Scientist: The target is MJ1408, an uncharacterized protein from Methanocaldococcus jannaschii. The site spans a loop near its N-terminus and neighboring helices, and the binder is a nanobody.

Target sequence: MSREANPFKKMPTILMPDELMAKALRRGEKVANEMRQKELPWLLKARFVEEHKVRTIASVVADNLQKVIDKTPPVRKLPKFYQEMVEVLVGIDDFKKSMGAFKWASELVRKLGNEYARKIRKARTPQQAGKLRKEFVGRVKSILEQIHPEMAFVAVAREKLKDLPTFKDLPTVVIAGYPNVGKSTLLKKLTGADVEINSYPFTTKGINVGYIGEIQMVDTPGLLDRPLYERNDIELQAILALNYLANLILFIIDASEFCGYTIEEQINLLKEIKDLFKAPIVVAINKIDLVDEERVKEIEEKLKEVGIEEILKISADKDIGLDELKERLKKIAIKEFLKDKDAENKELEC

Starting nanobody: QVQLVESGGGLVQAGGSLRLSCAASGFTFSRYDMAWFRRAPGKEREFVAAISWSGGDTFYTDSVKGRFTISRDHAKNTVSLQMNSLRPEDTAVYYCAAEIGYTPDEYLHTSEYDYWGQGTRVTVSA

The two are predicted to dock like this:
Amino acid sequence: MSREANPFKKMPTILMPDELMAKALRRGEKVANEMRQKELPWLLKARFVEEHKVRTIASVVADNLQKVIDKTPPVRKLPKFYQEMVEVLVGIDDFKKSMGAFKWASELVRKLGNEYARKIRKARTPQQAGKLRKEFVGRVKSILEQIHPEMAFVAVAREKLKDLPTFKDLPTVVIAGYPNVGKSTLLKKLTGADVEINSYPFTTKGINVGYIGEIQMVDTPGLLDRPLYERNDIELQAILALNYLANLILFIIDASEFCGYTIEEQINLLKEIKDLFKAPIVVAINKIDLVDEERVKEIEEKLKEVGIEEILKISADKDIGLDELKERLKKIAIKEFLKDKDAENKELEC
Amino acid sequence: QVQLVESGGGLVQAGGSLRLSCAASGFTFSRYDMAWFRRAPGKEREFVAAISWSGGDTFYTDSVKGRFTISRDHAKNTVSLQMNSLRPEDTAVYYCAAEIGYTPDEYLHTSEYDYWGQGTRVTVSA
């Protein structure tokens, strides 16, 4: 887990073949104009003009392609969350293949630039020097068109990856539950007034990130707030990437059912999350101020029947039980975070 | 033909505001980063502000941060610079600049931009 910005945020814009070639030709013509100012014999000047034009075009093209490689993190070195998101959103193998194509083209353009520059220095006429430069430009255009599919692929990949959320390397609690059970109110009460909104695939509302001291709290509207069996495979894979972040899941139940979902429906969602996520689950029974104690006991008994051992009773609106919840979340999240760090160390030793 | 045409310059008293506009034509505006540079009398052009082609990232030199706001309008193919709390030190000719694509950390220098406007003069009186 990175403690810094999204590792893909520094990727440059991917230029298409015509765009990159046009930029290179503009820069080449600027250099050519500078070389024409030199006082040189007619043939030597023609050679210098065309040679420097070729070298500039080669540099602009090759450096642009290489910069994409240099500013793109190696996938295998990323935290597992980001590796999974690359696989889900674009495909790791195709991404690696495309970076290889950029490298191949960059190296070939540099090689051809050097080769044609040497040929131009030996040109016997200005016309021959110009013909060699035109041949070089044609070869570069052909190389760029050959990797056009990879350039287009990386352009799409950049757009999908540049807005991935940034998570700190901290104990992390992911909040789940149906809409209107009080998730947003609880997050604000536990973490303070301001939360950060971040993009996440397959939700237009983004995710909300807040903190309790060094505990990272993540609310996922549109992700863990409806039945998971309704998701297509790609959406589900993106949701399950949260397994690499979550040290603890906090599931919120609305005891009053005013959210519009029965306790049975809420427990069914809980069961789906329990089956698909590795992290332990704490359940908070919210809105206890709106129901009697016997109803809360019934809910608690149903939760124990499905294997939930950590149950808290709260009212986010009335500030009931929040201090105990906060302390329980901290203890469990820190314990699980340290446990995951130990497992990561053993995996690296293999 | 690529054209960048600045407008909105003029004379203003210190503490006042101006809004500069740059109309762009002759290229696919949505593919280009846009920037503002300025040249004070006797000095070289210096970076003022830049905005990414998508409009999602903006950058400012330290001396204008919090006072100037860069924005772009894709429907009108314009980039604007809202200049508030103007100071006599802001007196300069302001230039609009454009270049295709975006490379992080490569927006500060005049050599990063191939296309330039003719400039619009801003004078801030004490």

Colleague: Structures and outcomes alike are computed, not measured, with each effect drawn from comparing predicted interfaces. Numbering runs sequentially along each chain, not by an antibody scheme.

Scientist: The binder's Arg31 bonds to target Ile14 and Glu19, Thr103 touches target Pro12 and Lys67, and Glu106 pairs with that lysine. Is the p.Arg31Leu, p.Thr103Glu, p.Glu106Tyr variant predicted to outperform the start?

Colleague: No, it falls far short, with no reliable pose. Losing two charged partners may be responsible, but the substitutions can't be separated.

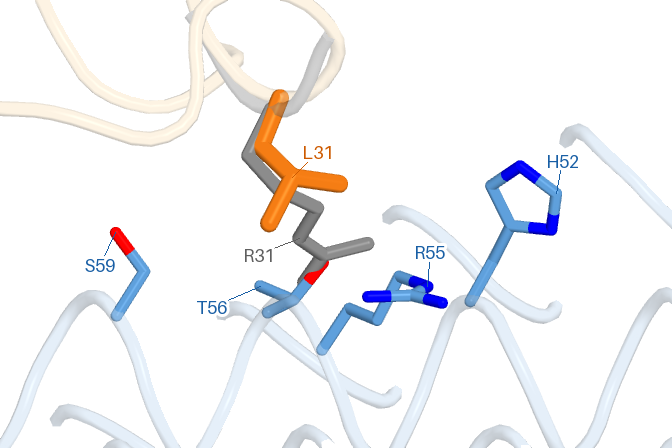
Close-up of p.Arg31Leu near target His52, Arg55, Thr56 and Ser59, with the old binder overlaid on the new pose (old side chain gray, new orange, target blue). These views use one predicted model apiece and draw its polar contacts as dashes; only those that persist from model to model count as bonds in the text.

Scientist: Good or bad for predicted binding: p.Asp33Glu, p.Ser54Glu, p.Ile100Met, p.Tyr102Trp and p.Glu112Tyr? Asp33 and Ser54 lack steady contacts. In CDR3, Ile100 rests against target Leu15 and Glu19, Tyr102's backbone bonds to target Thr13, and Glu112 grazes target Arg27.

Colleague: Good, and this becomes the best design so far. Glu54 pairs with target Arg158 and Lys162, though near the like-charged Glu159. Trp102 keeps the backbone bonds and adds packing against target Lys10 and Pro12, while Tyr112's backbone bonds to Arg27. Any of these could contribute; contacts at 33 and 100 are unchanged.

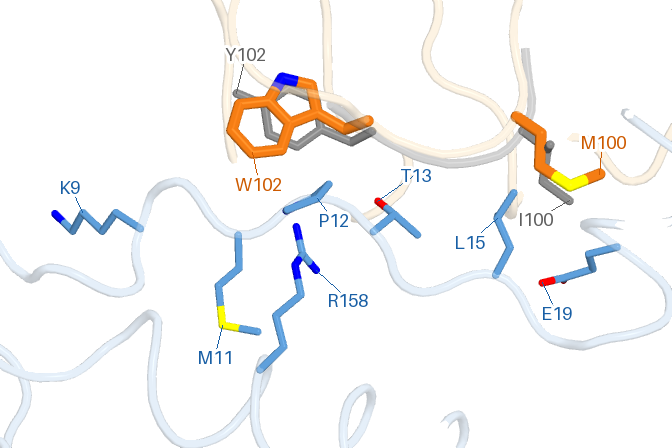
Substitutions p.Tyr102Trp and p.Ile100Met, with target residues including Pro12, Thr13, Leu15 and Glu19.

Scientist: Met100 now lies against target Leu15 and Glu19, and His109 has no steady partner. Does p.Met100Ile with p.His109Pro improve predicted binding?

Colleague: No, it worsens it, so both are dropped. Ile100 touches the same residues and binder Asp105 pairs with target Lys10, but the binder's Trp53, Trp102 and Pro104 lose contacts. Proline restricts the backbone and may distort CDR3.

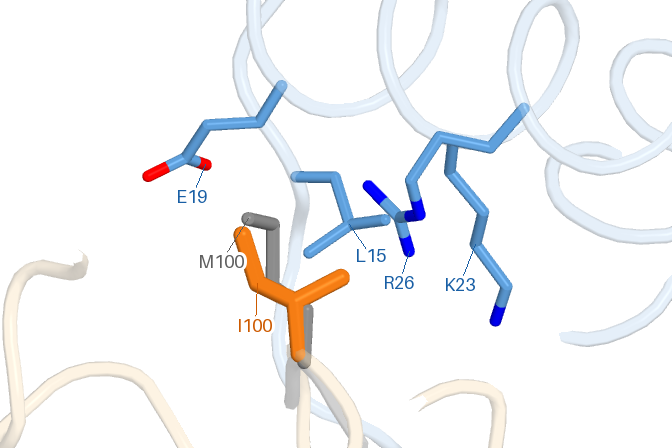
Substitution p.Met100Ile, with target Leu15, Glu19, Lys23 and Arg26.

Scientist: At that same patch, is the p.Met100Leu variant expected to hold on more tightly?

Colleague: Seemingly not; its grip stays similar, and methionine remains. Leucine also covers target Leu15 and Glu19, suggesting either hydrophobic chain fits, though binder Trp102 loses target Lys10.

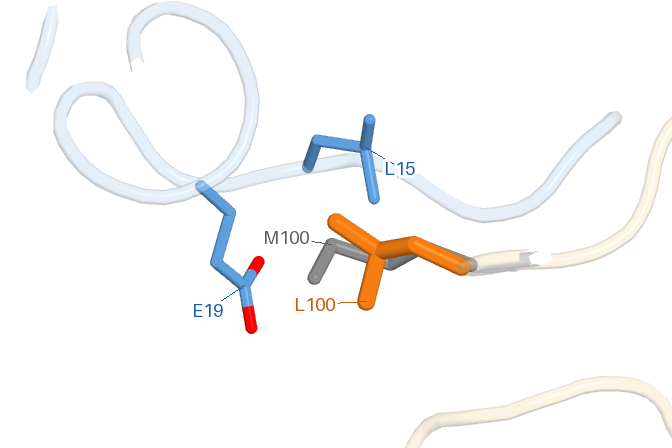
Substitution p.Met100Leu, with target Leu15 and Glu19.

Scientist: Take p.Glu33Ala, p.Gly55Ser, p.Met100Ile and p.Tyr112Phe. Glu33 and Gly55 lack steady contacts, Met100 covers its patch, and Tyr112's backbone bonds to target Arg27. Is this predicted to outperform the best design so far?

Colleague: It is, and all four carry forward. Ile100 also reaches target Lys23, Ser55 brushes target Lys162, and Phe112 keeps the backbone bond, which needs no hydroxyl. However, binder Trp53 loses target Thr13, and Glu54 loses target Arg158. Isoleucine's wider packing may help, but no substitution is isolated.

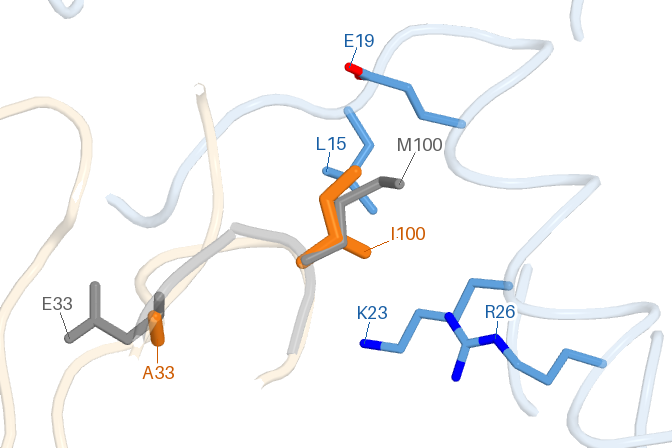
Substitutions p.Met100Ile and p.Glu33Ala, with target Leu15, Glu19, Lys23 and Arg26.

Scientist: Ala33 has no steady partner, while Ile100 touches target Leu15, Glu19 and Lys23. Good or bad: p.Ala33Glu with p.Ile100Phe?

Colleague: Bad for predicted binding, so neither stays. Phe100 loses Lys23, although binder Trp102 gains packing along the target loop. A rigid ring may suit this patch less than an aliphatic chain.

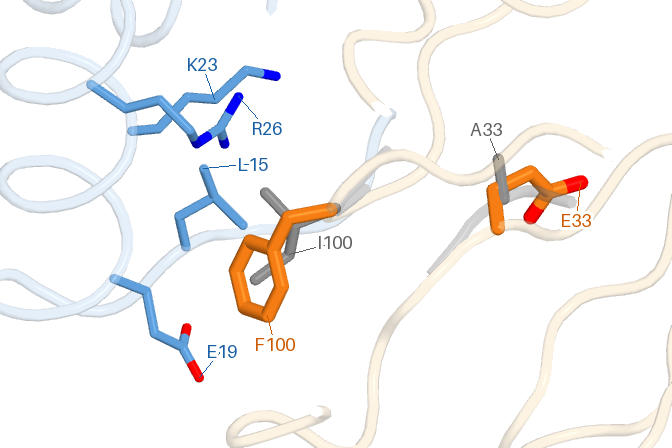
Substitutions p.Ile100Phe and p.Ala33Glu, with target Leu15, Glu19, Lys23 and Arg26.

Scientist: Do p.Ile100Asn, p.Trp102Ser and p.Tyr113Thr improve modelled binding? Ile100 sits as before, Trp102's backbone bonds to target Thr13, and Tyr113 skims target Arg27.

Colleague: No, they make it far worse and are discarded. No dependable pose emerges. Smaller polar side chains plausibly remove hydrophobic surface that CDR3 needs for packing or for its own shape.

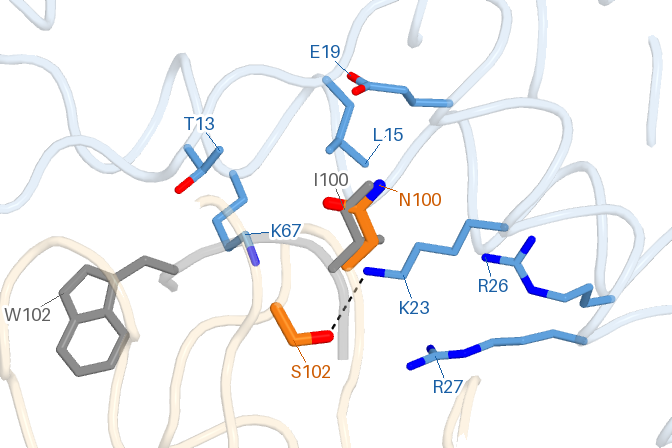
Substitutions p.Ile100Asn and p.Trp102Ser, with target residues including Thr13, Leu15, Glu19 and Lys23.

Scientist: Neither Ala33 nor Ser52 steadily touches the target. Does the p.Ala33Glu, p.Ser52Asn variant hold on more tightly?

Colleague: Seemingly not; its predicted grip is similar, so it isn't kept. Neither new residue finds a partner. Small shifts may cancel, such as binder Phe29 gaining target Ala22 while binder Glu99 loses packing against target Lys23.

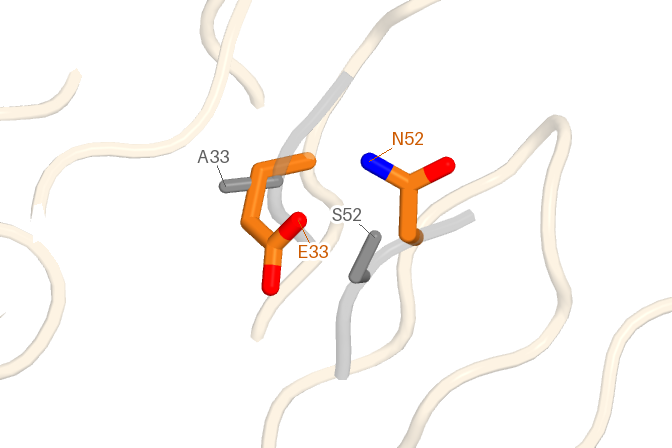
Substitutions p.Ala33Glu and p.Ser52Asn, with no target residue close enough to draw.

Scientist: Glu106 both packs and forms a salt bridge with target Lys67. Would p.Glu106Tyr, plus p.Ala33Glu at that noncontacting position, outperform the best design so far?

Colleague: No, it is predicted to be on par and is set aside. Tyr106 keeps the packing without the charge. The salt bridge therefore looks dispensable here, though new packing by binder Phe29 and Trp102 may compensate.

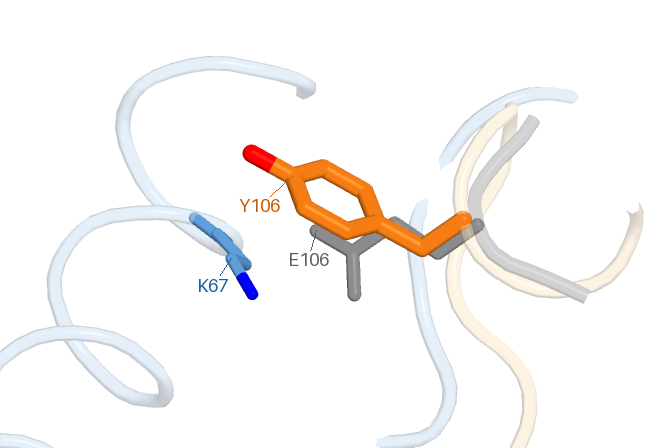
Substitution p.Glu106Tyr, with target Lys67.

Scientist: Good or bad: p.Phe29Leu, p.Ala33Glu and p.Ser52Asn? None of the old residues has a steady target contact.

Colleague: Good, with a slight predicted gain, making this the best design so far. The new residues lack steady contacts too, but binder Trp102 gains target Lys10 and Pro12, and Pro104 gains target Lys71, while Thr103 eases off Pro12. The other two substitutions were neutral together, so Leu29 probably tips the balance indirectly.

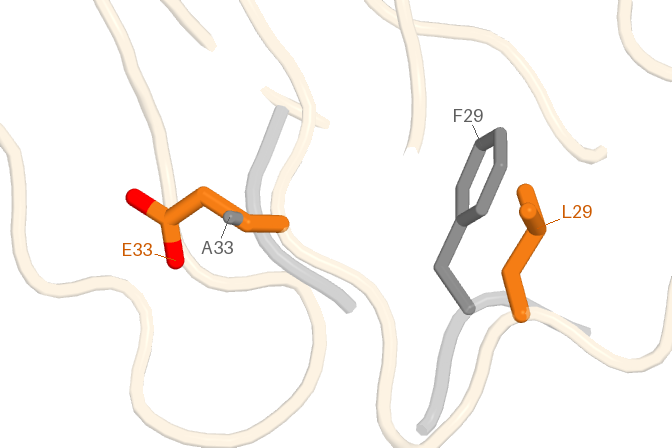
Substitutions p.Ala33Glu and p.Phe29Leu, with no target residue near enough to show.

Scientist: Trp102 now lies against target Lys10 and Pro12 and bonds to Thr13. Does p.Trp102Tyr improve predicted binding?

Colleague: No, it's roughly neutral, so tryptophan stays. Tyrosine loses that packing but keeps the backbone bonds, suggesting the larger ring adds little.

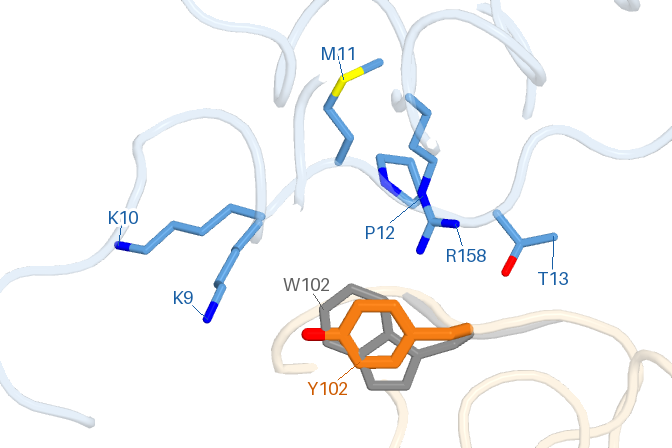
Substitution p.Trp102Tyr, with target Lys9 through Thr13 and Arg158.

Scientist: Binder Phe27 and Asn52 have no steady partners, and Phe112's backbone bonds to target Arg27. Do p.Phe27Tyr, p.Asn52Ser and p.Phe112Tyr tighten the hold?

Colleague: Seemingly not; the modelled grip stays similar, and none is adopted. Tyr27 and Ser52 find no partners, and Tyr112 keeps the bond, presumably indifferent to the hydroxyl. Binder Asp105 pairs with target Lys71 without evident benefit.

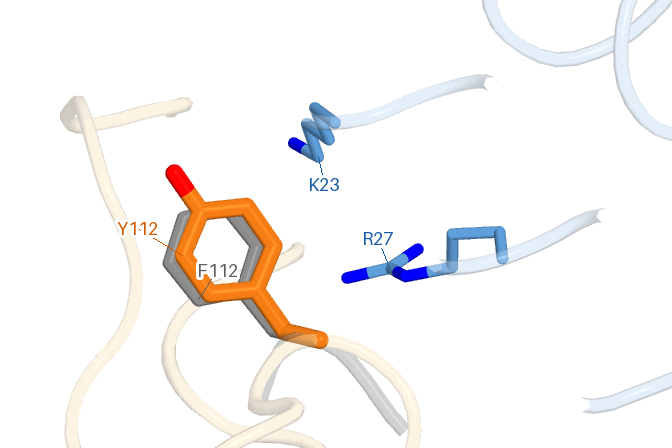
Substitution p.Phe112Tyr, with target Lys23 and Arg27.

Scientist: Is the p.Leu29Phe, p.Asn52Ser, p.Ala98Arg variant predicted to outperform the best design so far? None of the replaced residues steadily meets the target.

Colleague: No, it underperforms by a wide margin and is dropped. Positions 29 and 52 remain out of contact, but Arg98 brings positive charge beside target Arg26. Binder Asp114 loses target Arg27, and Tyr115 loses its hydrogen bond to Arg26. Repulsion and crowding likely outweigh the salt bridges gained elsewhere, though the arginine isn't tested alone.

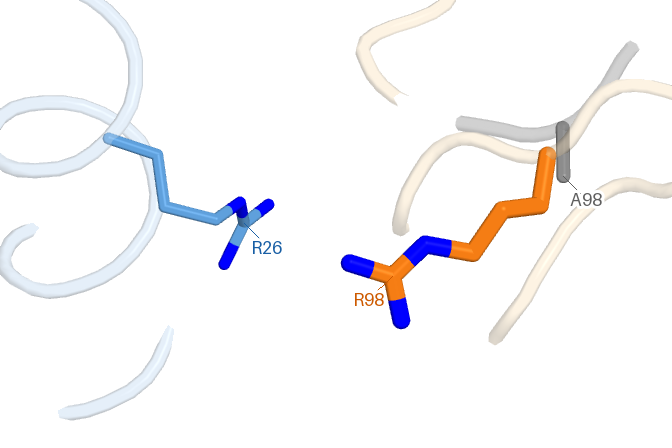
Substitution p.Ala98Arg, with target Arg26.

Scientist: Good or bad for predicted binding: p.Asn52Ser, p.Thr103Asn and p.Phe112Tyr? Asn52 has no steady partner, Thr103 grazes target Pro12 and Lys67, and Phe112's backbone bonds to target Arg27.

Colleague: Neither, so the design stands. The new residues behave like the old. Binder Asp57 and Asp105 pair with target Lys162 and Lys71, while Glu106 loses packing against Lys67. Such salt bridges may earn little in competition with water.

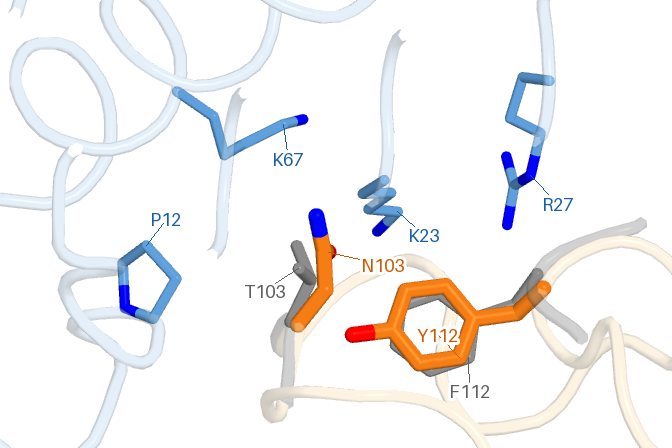
Substitutions p.Phe112Tyr and p.Thr103Asn, with target Pro12, Lys23, Arg27 and Lys67.

Scientist: Which design is best overall?

Colleague: The one carrying p.Phe29Leu, p.Asp33Glu, p.Ser52Asn, p.Ser54Glu, p.Gly55Ser, p.Tyr102Trp and p.Glu112Phe. It is predicted to bind far better than the start, with a confidently modelled interface.

Its sequence: QVQLVESGGGLVQAGGSLRLSCAASGFTLSRYEMAWFRRAPGKEREFVAAINWESGDTFYTDSVKGRFTISRDHAKNTVSLQMNSLRPEDTAVYYCAAEIGWTPDEYLHTSFYDYWGQGTRVTVSA

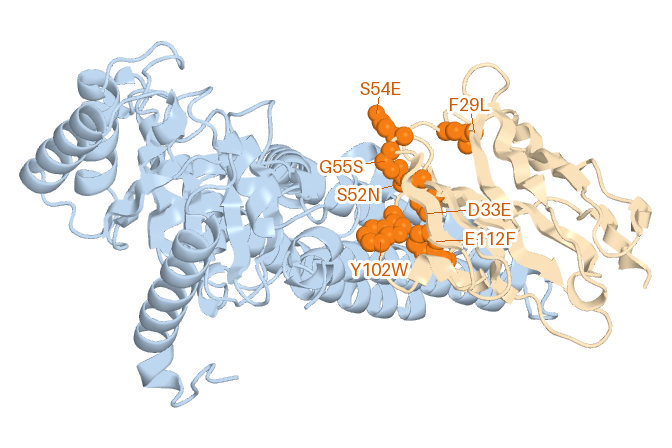
The whole final complex, target pale blue and binder pale orange, with side chains that differ from the start as orange spheres.

Scientist: What does this target want from a binder?

Colleague: The predictions favor acidic CDR3 residues facing a basic surface: binder Glu99 and Asp114 pair with target Arg26 and Arg27, supported by Tyr115 and the backbone of an aromatic residue at 112. Binder Arg31 meets target Glu19 and the Ile14 backbone.

They also favor a hydrophobic, nonaromatic chain such as isoleucine at 100, against target Leu15, Glu19 and Lys23, and tryptophan or tyrosine at 102, backbone-bonded to target Thr13. Pro104 covers target Pro12 and Lys71, and either glutamate or tyrosine at 106 can lie against target Lys67.

Judging from combined substitutions, they disfavor positive charge at 98, phenylalanine at 100, proline at 109, small polar residues across 100, 102 and 113, and replacing Arg31 together with Thr103 and Glu106.